The surface this nanobody covers on its target, a Zf-HC2 domain-containing protein from Saccharopolyspora, has three parts: one face of a helix, the extended C-terminal tail beyond it, and a patch of loops and short strands from earlier in the chain. Every structure and outcome here comes from computation, with no laboratory measurement behind it.

The target sequence is: MYPFHWVPANGRRHASLDKRPWGNAYPSGMVVNTLCSQEVVADATREAWLWTTCDDCNAEARRVAEAVQGAPRLSV

The starting nanobody is: DVQLVESGGGLVQPGGSLRLSCAASGFTFSIYLMGWFRQAPGKEREFIGAISSSGSSTYYAVSEKGRFTISRDNSKNTLYLQMNSLRPEDTAVYYCAALVRLRGGGRYLYILYWGQGTLVTVSS

Computed backbone of the complex, before any changes:
Amino acid sequence: MYPFHWVPANGRRHASLDKRPWGNAYPSGMVVNTLCSQEVVADATREAWLWTTCDDCNAEARRVAEAVQGAPRLSV
Amino acid sequence: DVQLVESGGGLVQPGGSLRLSCAASGFTFSIYLMGWFRQAPGKEREFIGAISSSGSSTYYAVSEKGRFTISRDNSKNTLYLQMNSLRPEDTAVYYCAALVRLRGGGRYLYILYWGQGTLVTVSS
């Protein structure tokens, strides 16, 4: 399970852990911090969702997914 | 090659203050929550508090409110713990950790990476 949200921006689909205000996507124009350590402006157009996945975001997303397997947790 | 390296531990007198640092490398520091834990001799590792990825929100375990302050500097990939009014019962190995809140995971924080620990001794 991937603990992140997709965000199209700057010709790629990035991933983020930033809280979304609501809905299935970050609204266009929202500034989002990506797993590849960029600050991007979200593009919620249909065309942007067809862009390729950012390789660096995908790599970090996979690392997180693996690390959470069996990871200890705490209730806050 | 994830690394979390605590520093600033040492011997301090009761009532004293100490500032711990946790230097992070090998991952994208600015997107993770960070937390501090400690483990006293013969006890289980205890949660002290956590700070949001941006540093805008902090959460402290009830027992440690008021004496400890967590902060972070994302430009330096560094987490801090300011400890004031130290007591002998604060003697422990202090650990930083990288934390994540999972989508749909409710109020749980998952502990992804641990630091090596730094020893704090409060001697009366």
């Amino acid at each position: 399970m991937y603990p992140f949200h997709w965000v199209p921006a700057n010709g790629r689909r990035h991933a983020s852990l930033d809280k979304r205000p609501w809905g299935n996507a970050y609204p266009s124009g929202m500034v989002v911090n990506t797993l590849c350590s960029q600050e991007v402006v979200a593009d919620a157009t249909r065309e942007a969702w067809l862009w390729t996945t950012c390789d660096d975001c995908n790599a970090e997303a996979r690392r997180v997914a693996e690390a959470v397997q069996g990871a200890p947790r705490l209730s806050v | 090659d994830v690394q979390l390296v605590e520093s600033g531990g040492g011997l301090v007198q009761p009532g004293g203050s100490l500032r711990l640092s946790c230097a992070a490398s090998g991952f994208t520091f600015s997107i993770y929550l960070m937390g501090w834990f400690r483990q006293a001799p013969g006890k289980e590792r205890e949660f002290i508090g956590a700070i949001s990825s941006s540093g805008s929100s902090t959460y402290y375990a009830v027992s440690e409110k008021g004496r400890f302050t967590i902060s972070r500097d994302n430009s330096k990939n560094t987490l801090y713990l300011q400890m004031n009014s130290l007591r002998p019962e604060d003697t422990a190995v202090y650990y930083c950790a990288a934390l994540v809140r999972l989508r749909g995971g409710g109020r749980y924080l998952y502990i992804l990476y641990w630091g090596q620990g730094t020893l704090v001794t409060v001697s009366s």

Numbering runs sequentially along each chain, without an antibody scheme. At the start, the binder's CDR1 loop meets target L35, S37, E60 and V64. Its CDR3 loop pairs backbone to backbone with the target's tail at P72, L74 and V76, and also rests against the helix. Each step makes one or more swaps in the incumbent, the best binder so far.

Is a variant with L102D and L109M predicted to bind more tightly or more loosely than the start? Much more tightly, and it becomes the incumbent. In CDR3, L102 lies against target P3 and V68, whereas the charged aspartate finds no lasting partner. M109 keeps the leucine's backbone hydrogen bond to target L74 and its contact with V76. Binder Y108 leaves target S75, while binder T28, I31 and Y32 all gain contacts with target E60. The local contacts do not explain so large a gain, and this step alone cannot separate the swaps.

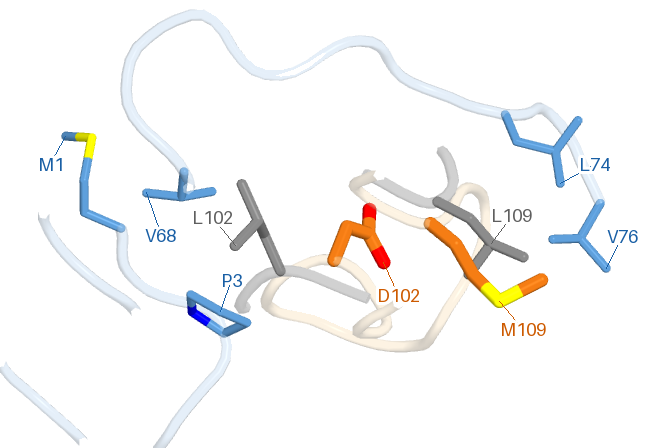
L102D and L109M, with old side chains in gray, new ones in orange, and target M1, P3, V68, L74 and V76 in blue. In every panel, a dashed line is a polar contact in that particular model; the text follows the consensus of the predictions, so the two can differ.

If we now introduce Y32M and R101D, does predicted binding go down? Yes, it drops steeply. In CDR1, Y32 hydrogen bonds to target E60 and lays its ring against E60 and V64, while R101 in CDR3 only grazes target P3. The variant cannot be placed reliably on the target. Methionine has neither ring nor hydroxyl, which makes it a plausible cause, but the charge reversal may also contribute.

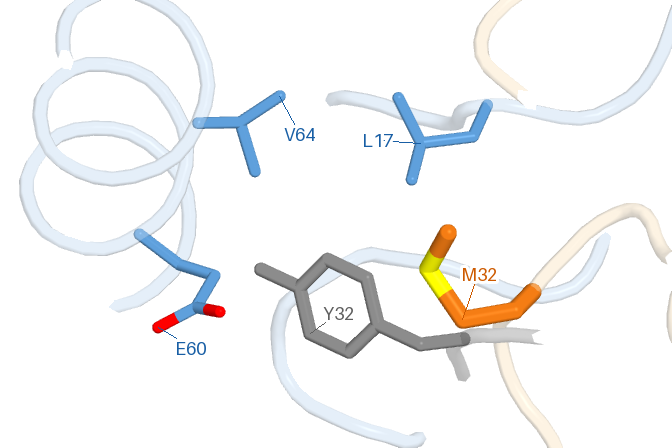
Y32M beside target L17, E60 and V64.

How does I111L affect the computed favorability of binding? It goes down. Both versions of this CDR3 residue touch target P72 and hydrogen bond to its backbone, and leucine also reaches target L74. Some packing is gained elsewhere, but binder T28 and S30 lose their hydrogen bonds to target E60 and S37, and binder I31 leaves target L17. Moving a side chain's branch point may shift the whole binder enough to disturb CDR1.

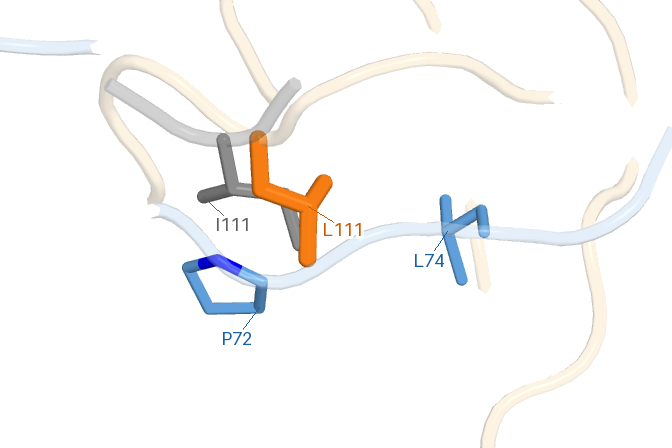
I111L with target P72 and L74.

What affinity change is expected for Y32V? A large decrease, with no dependable bound arrangement. Valine is hydrophobic, but it cannot replace the tyrosine's hydrogen bond to target E60 and is probably too short to cover V64 as the ring does. Since this swap comes alone, it shows that replacing Y32 can be enough to undo the modelled interface.

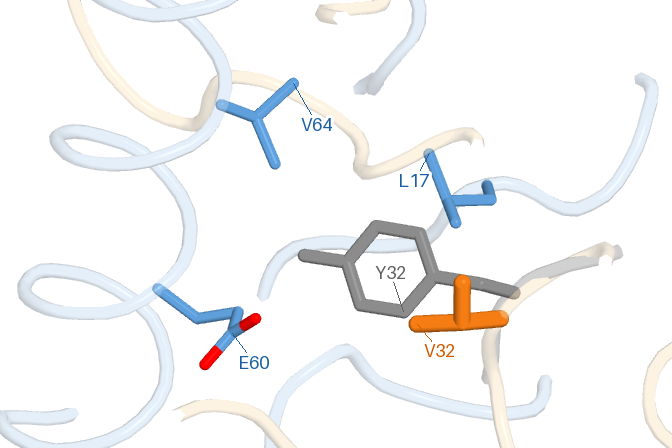
Y32V laid onto the incumbent's pose, near target L17, E60 and V64.

Would R107Q with Y113Q compromise the binder's predicted hold? Yes, severely. In the incumbent's CDR3, R107 pairs its backbone with target V76 and Y113 rests on target A67; with the glutamines, no convincing complex forms. Glutamine can in principle make the same backbone bond, so the lost aromatic ring is the likelier cause, though neither swap is tested alone.

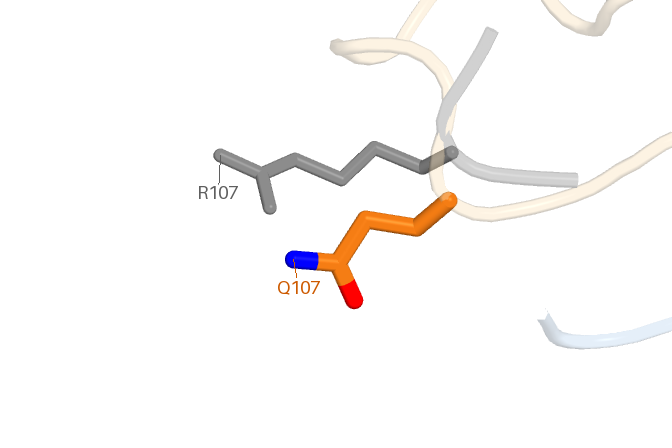
R107Q, with no target residue close enough to be drawn.

Does the I111D variant bind more tightly or more loosely than the incumbent in the prediction? Far more loosely. Isoleucine sits against the nonpolar ring of target P72, and the aspartate variant has no well-defined position on the target. A carboxylate here would probably give up its surrounding water without finding a partner to repay the cost.

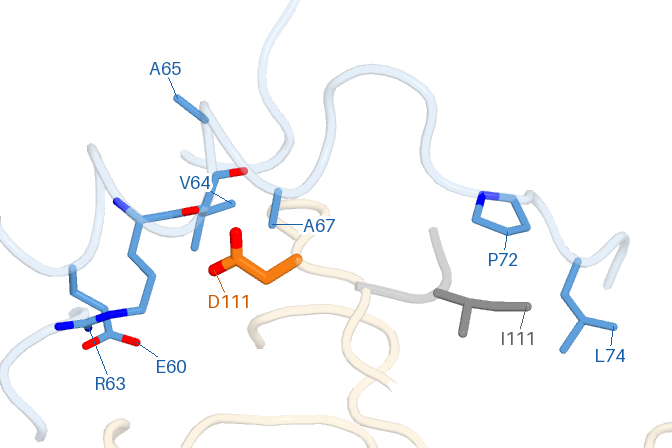
I111D laid onto the incumbent's pose, with target residues including V64, A67, P72 and L74.

If we try I111Y instead, does modelled binding fall? Yes, sharply, and again the binder has no trustworthy placement. Tyrosine offers plenty of nonpolar surface to target P72, but its ring is much longer and more rigid than the isoleucine side chain. Taken with leucine and aspartate, it suggests that this site selects for shape as well as hydrophobicity.

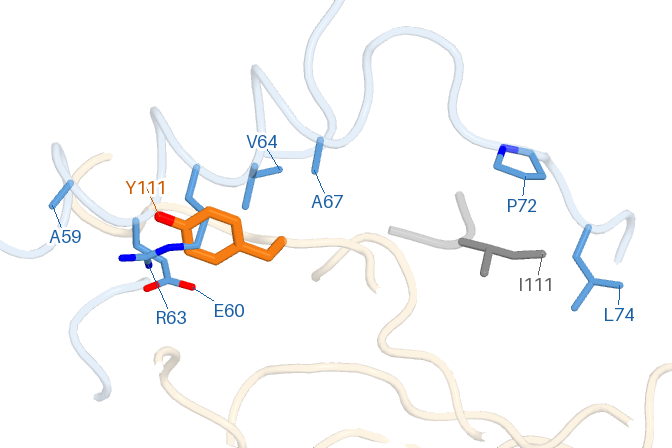
I111Y laid onto the incumbent's pose, with target residues including R63, V64, A67, P72 and L74.

What do F27W and S30Y, both in CDR1, do to the computed favorability of binding? They lower it. F27 brushes target E60 and R63, while tryptophan makes no persistent contact. S30 hydrogen bonds to target S37, and tyrosine trades that bond for packing against target N33 and S37. Binder T28 also loses its bond to target E60, and binder Y32 and L112 lose some packing on the helix. The added bulk may unseat the loop, although the loss cannot be assigned to either swap.

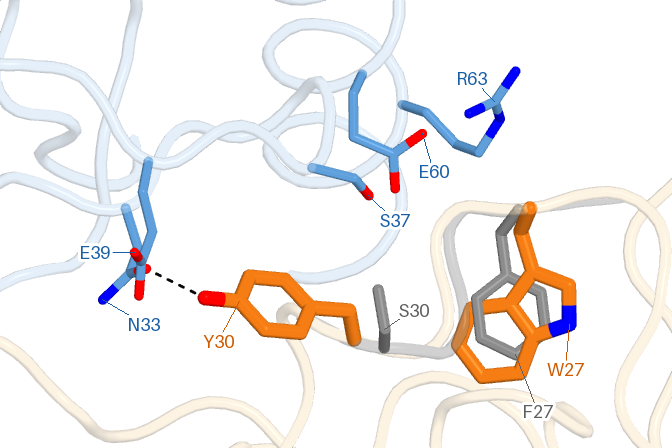
F27W and S30Y among target N33, S37, E39, E60 and R63.

What is the expected affinity change for M109L? An increase, making this the new incumbent. The restored leucine, like methionine, bonds to the backbone of target L74 and touches V76. The differences lie elsewhere in CDR3: binder R103 gains a backbone hydrogen bond to target H5, and binder G104 pairs with the backbone of target P3 and K19. Meanwhile, binder Y108 loses a bond to target R73, and binder Y110 leaves target A71. The less flexible leucine may seat the loop better. Only L102D now separates the incumbent from the start, so the gain over the start belongs to that swap.

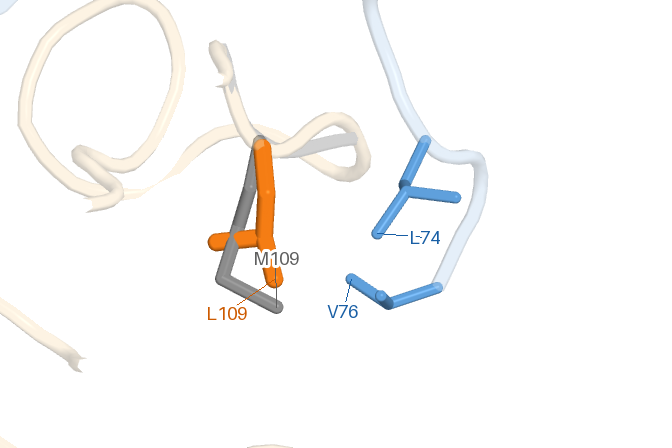
M109L against target L74 and V76.

Would L109D together with I111L be expected to loosen the binder's hold? Yes, greatly. L109 and I111 pair with the target's tail and between them cover its P72, L74 and V76, whereas the variant yields no reliable complex. I111L has already proved costly in an earlier incumbent, so this pair cannot tell us what the aspartate does alone.

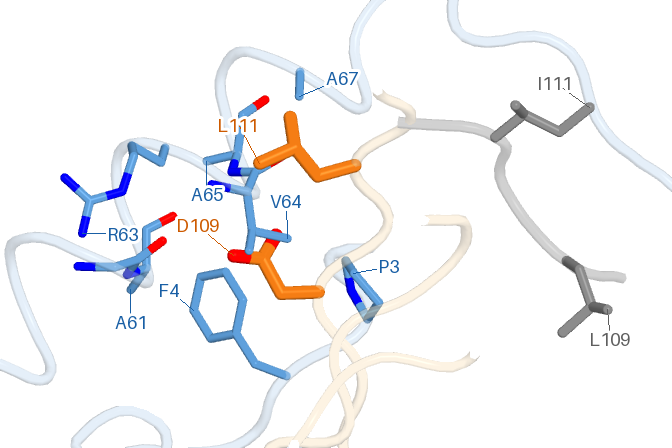
L109D and I111L laid onto the incumbent's pose, with target residues including P3, F4, E60, V64 and A67.

With L109D by itself, is predicted binding tighter or looser than the incumbent's? Much looser, with no credible bound structure, so this swap is sufficient for a large loss. Leucine and methionine both give target V76 a nonpolar neighbor. Aspartate cannot, and the backbone pairing with target L74 may depend on that side-chain support.

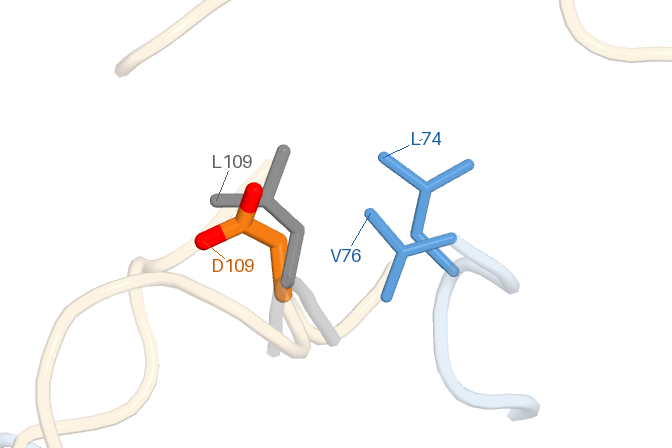
L109D beside target L74 and V76.

If we introduce S30T and L112I, does computed binding go down? Yes, a long way. T30 only skims target S37, where serine makes a hydrogen bond. In CDR3, L112 spans target V64, A67 and V68, but isoleucine reaches only A67. Hydrogen bonds to target E60 and H5 disappear too. Both new residues branch next to the backbone, which may spoil a close fit even though the swaps look conservative; their separate shares are unknown.

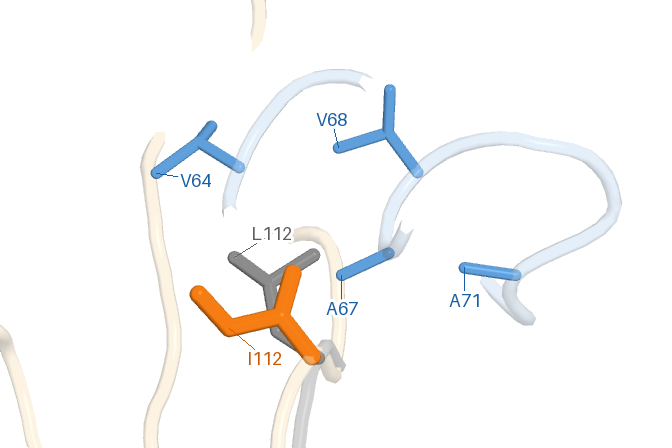
L112I facing target V64, A67, V68 and A71.

How does the predicted favorability of binding respond to I31W? It falls steeply. I31 in CDR1 nestles among target L17, L35 and E60, and the tryptophan variant cannot be positioned with any certainty. A space bordered by these neighbors is probably too small for an indole ring.

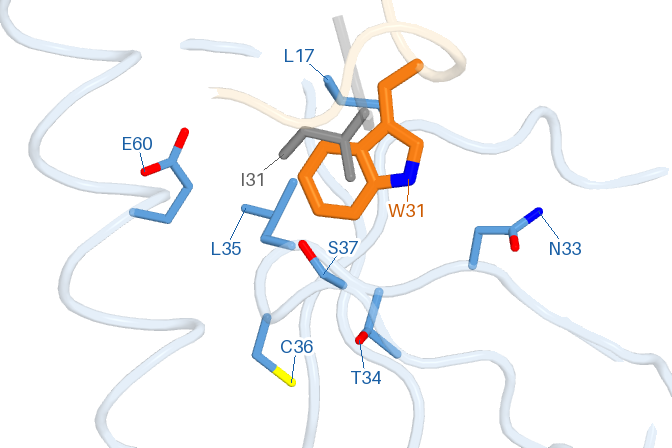
I31W with target residues including L17, L35, S37 and E60.

What change in affinity should we expect from Y113H? A large predicted decrease. Tyrosine leans on target A67, while histidine keeps no regular contact. CDR1 also loses hydrogen bonds to target E60 and S37, although binder Y32 picks up target L17. The smaller, more polar ring seems a poor cover for the alanine's methyl group, a reading that also fits the earlier variant containing Y113Q.

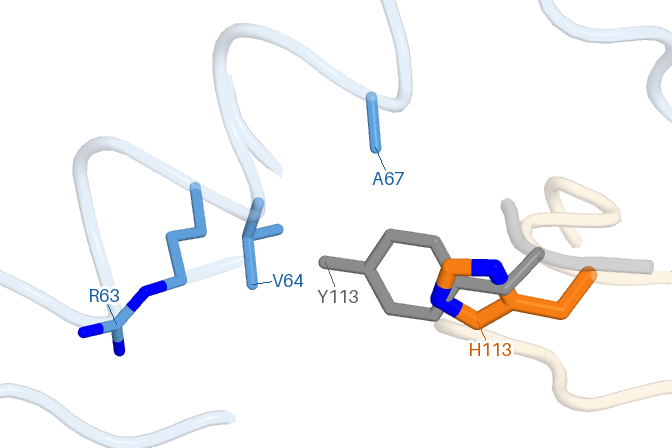
Y113H near target R63, V64 and A67.

Is D102F likely to compromise the modelled hold? Yes, badly. D102 only brushes target M1 and P3, yet with phenylalanine no clear binding arrangement emerges. Both leucine and phenylalanine fare worse than aspartate here. Perhaps a hydrophobic side chain draws CDR3 into a less useful shape, or perhaps the negative charge itself helps; these contacts do not settle it.

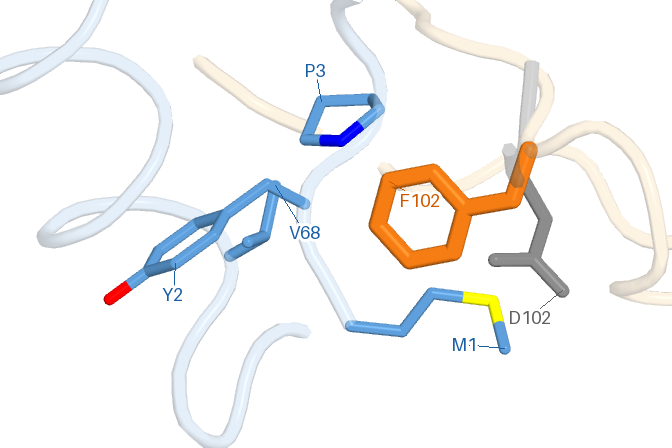
D102F with target M1, Y2, P3 and V68.

Is a variant combining G26D, R103N, Y108Q and Y113F predicted to bind more tightly or more loosely? More tightly, and all four swaps are kept. In CDR1, a glancing contact with target R63 becomes a backbone hydrogen bond at D26. Where R103 has a backbone bond to target H5, N103 hydrogen bonds to H5 and also touches P3. Q108 exchanges the tyrosine's packing on target R73 and S75 for a hydrogen bond to R73, a natural role for an amide. F113 retains target A67 and adds R63, suggesting that the tyrosine's hydroxyl is dispensable. Binder G104 gives up its backbone bonds, and no single swap can take credit for the net gain.

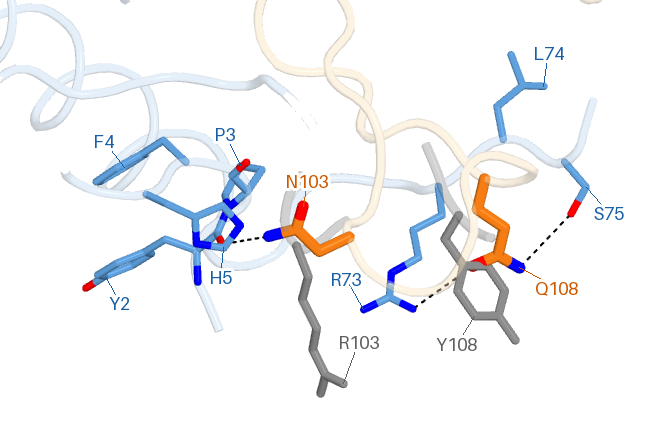
R103N and Y108Q with target residues including P3, H5, R73 and S75.

This variant is the best overall, carrying G26D, L102D, R103N, Y108Q and Y113F. It is predicted to bind far better than the start, with moderate confidence in the modelled interface.

Its sequence is: DVQLVESGGGLVQPGGSLRLSCAASDFTFSIYLMGWFRQAPGKEREFIGAISSSGSSTYYAVSEKGRFTISRDNSKNTLYLQMNSLRPEDTAVYYCAALVRDNGGGRQLYILFWGQGTLVTVSS

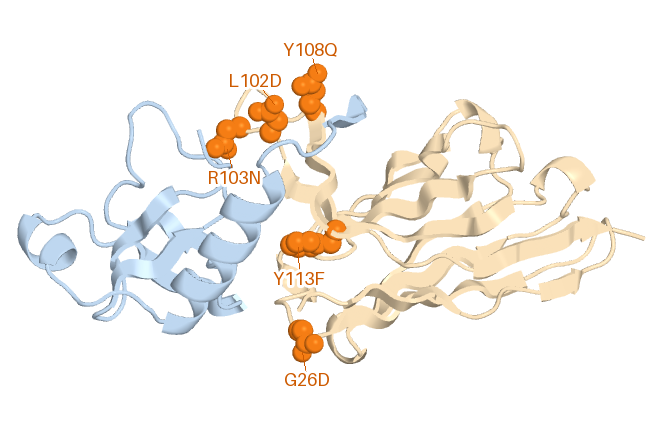
The whole final complex, with the target in pale blue, the binder in pale orange, and side chains that differ from the start as orange spheres.

Against this target, the predictions favor a CDR3 that pairs with the tail through the backbone of binder positions 107, 109 and 111, supported by well-fitted aliphatic side chains: leucine at 109 for target V76, and isoleucine at 111 for target P72 and L74. On the helix, they favor binder L112 across target V64, A67 and V68, with phenylalanine or tyrosine at 113. In CDR1, they favor T28 and Y32 hydrogen bonding to target E60, a small S30 bonding to target S37, and a compact I31 against target L17 and L35.

Polar residues suit other parts of CDR3. Aspartate is preferred at 102, where it forms a salt bridge with target R73 in the final model, and amides at 103 and 108 fit target H5 and R73, though they are tested only within a group. The predictions argue against negative charge at binder 109 or 111, hydrophobic side chains at 102, large rings at 31 or 111, loss of the tyrosine at 32, and smaller polar residues at 113. Even conservative swaps call for care, since several weaker variants lose CDR1's hydrogen bond from T28 to target E60.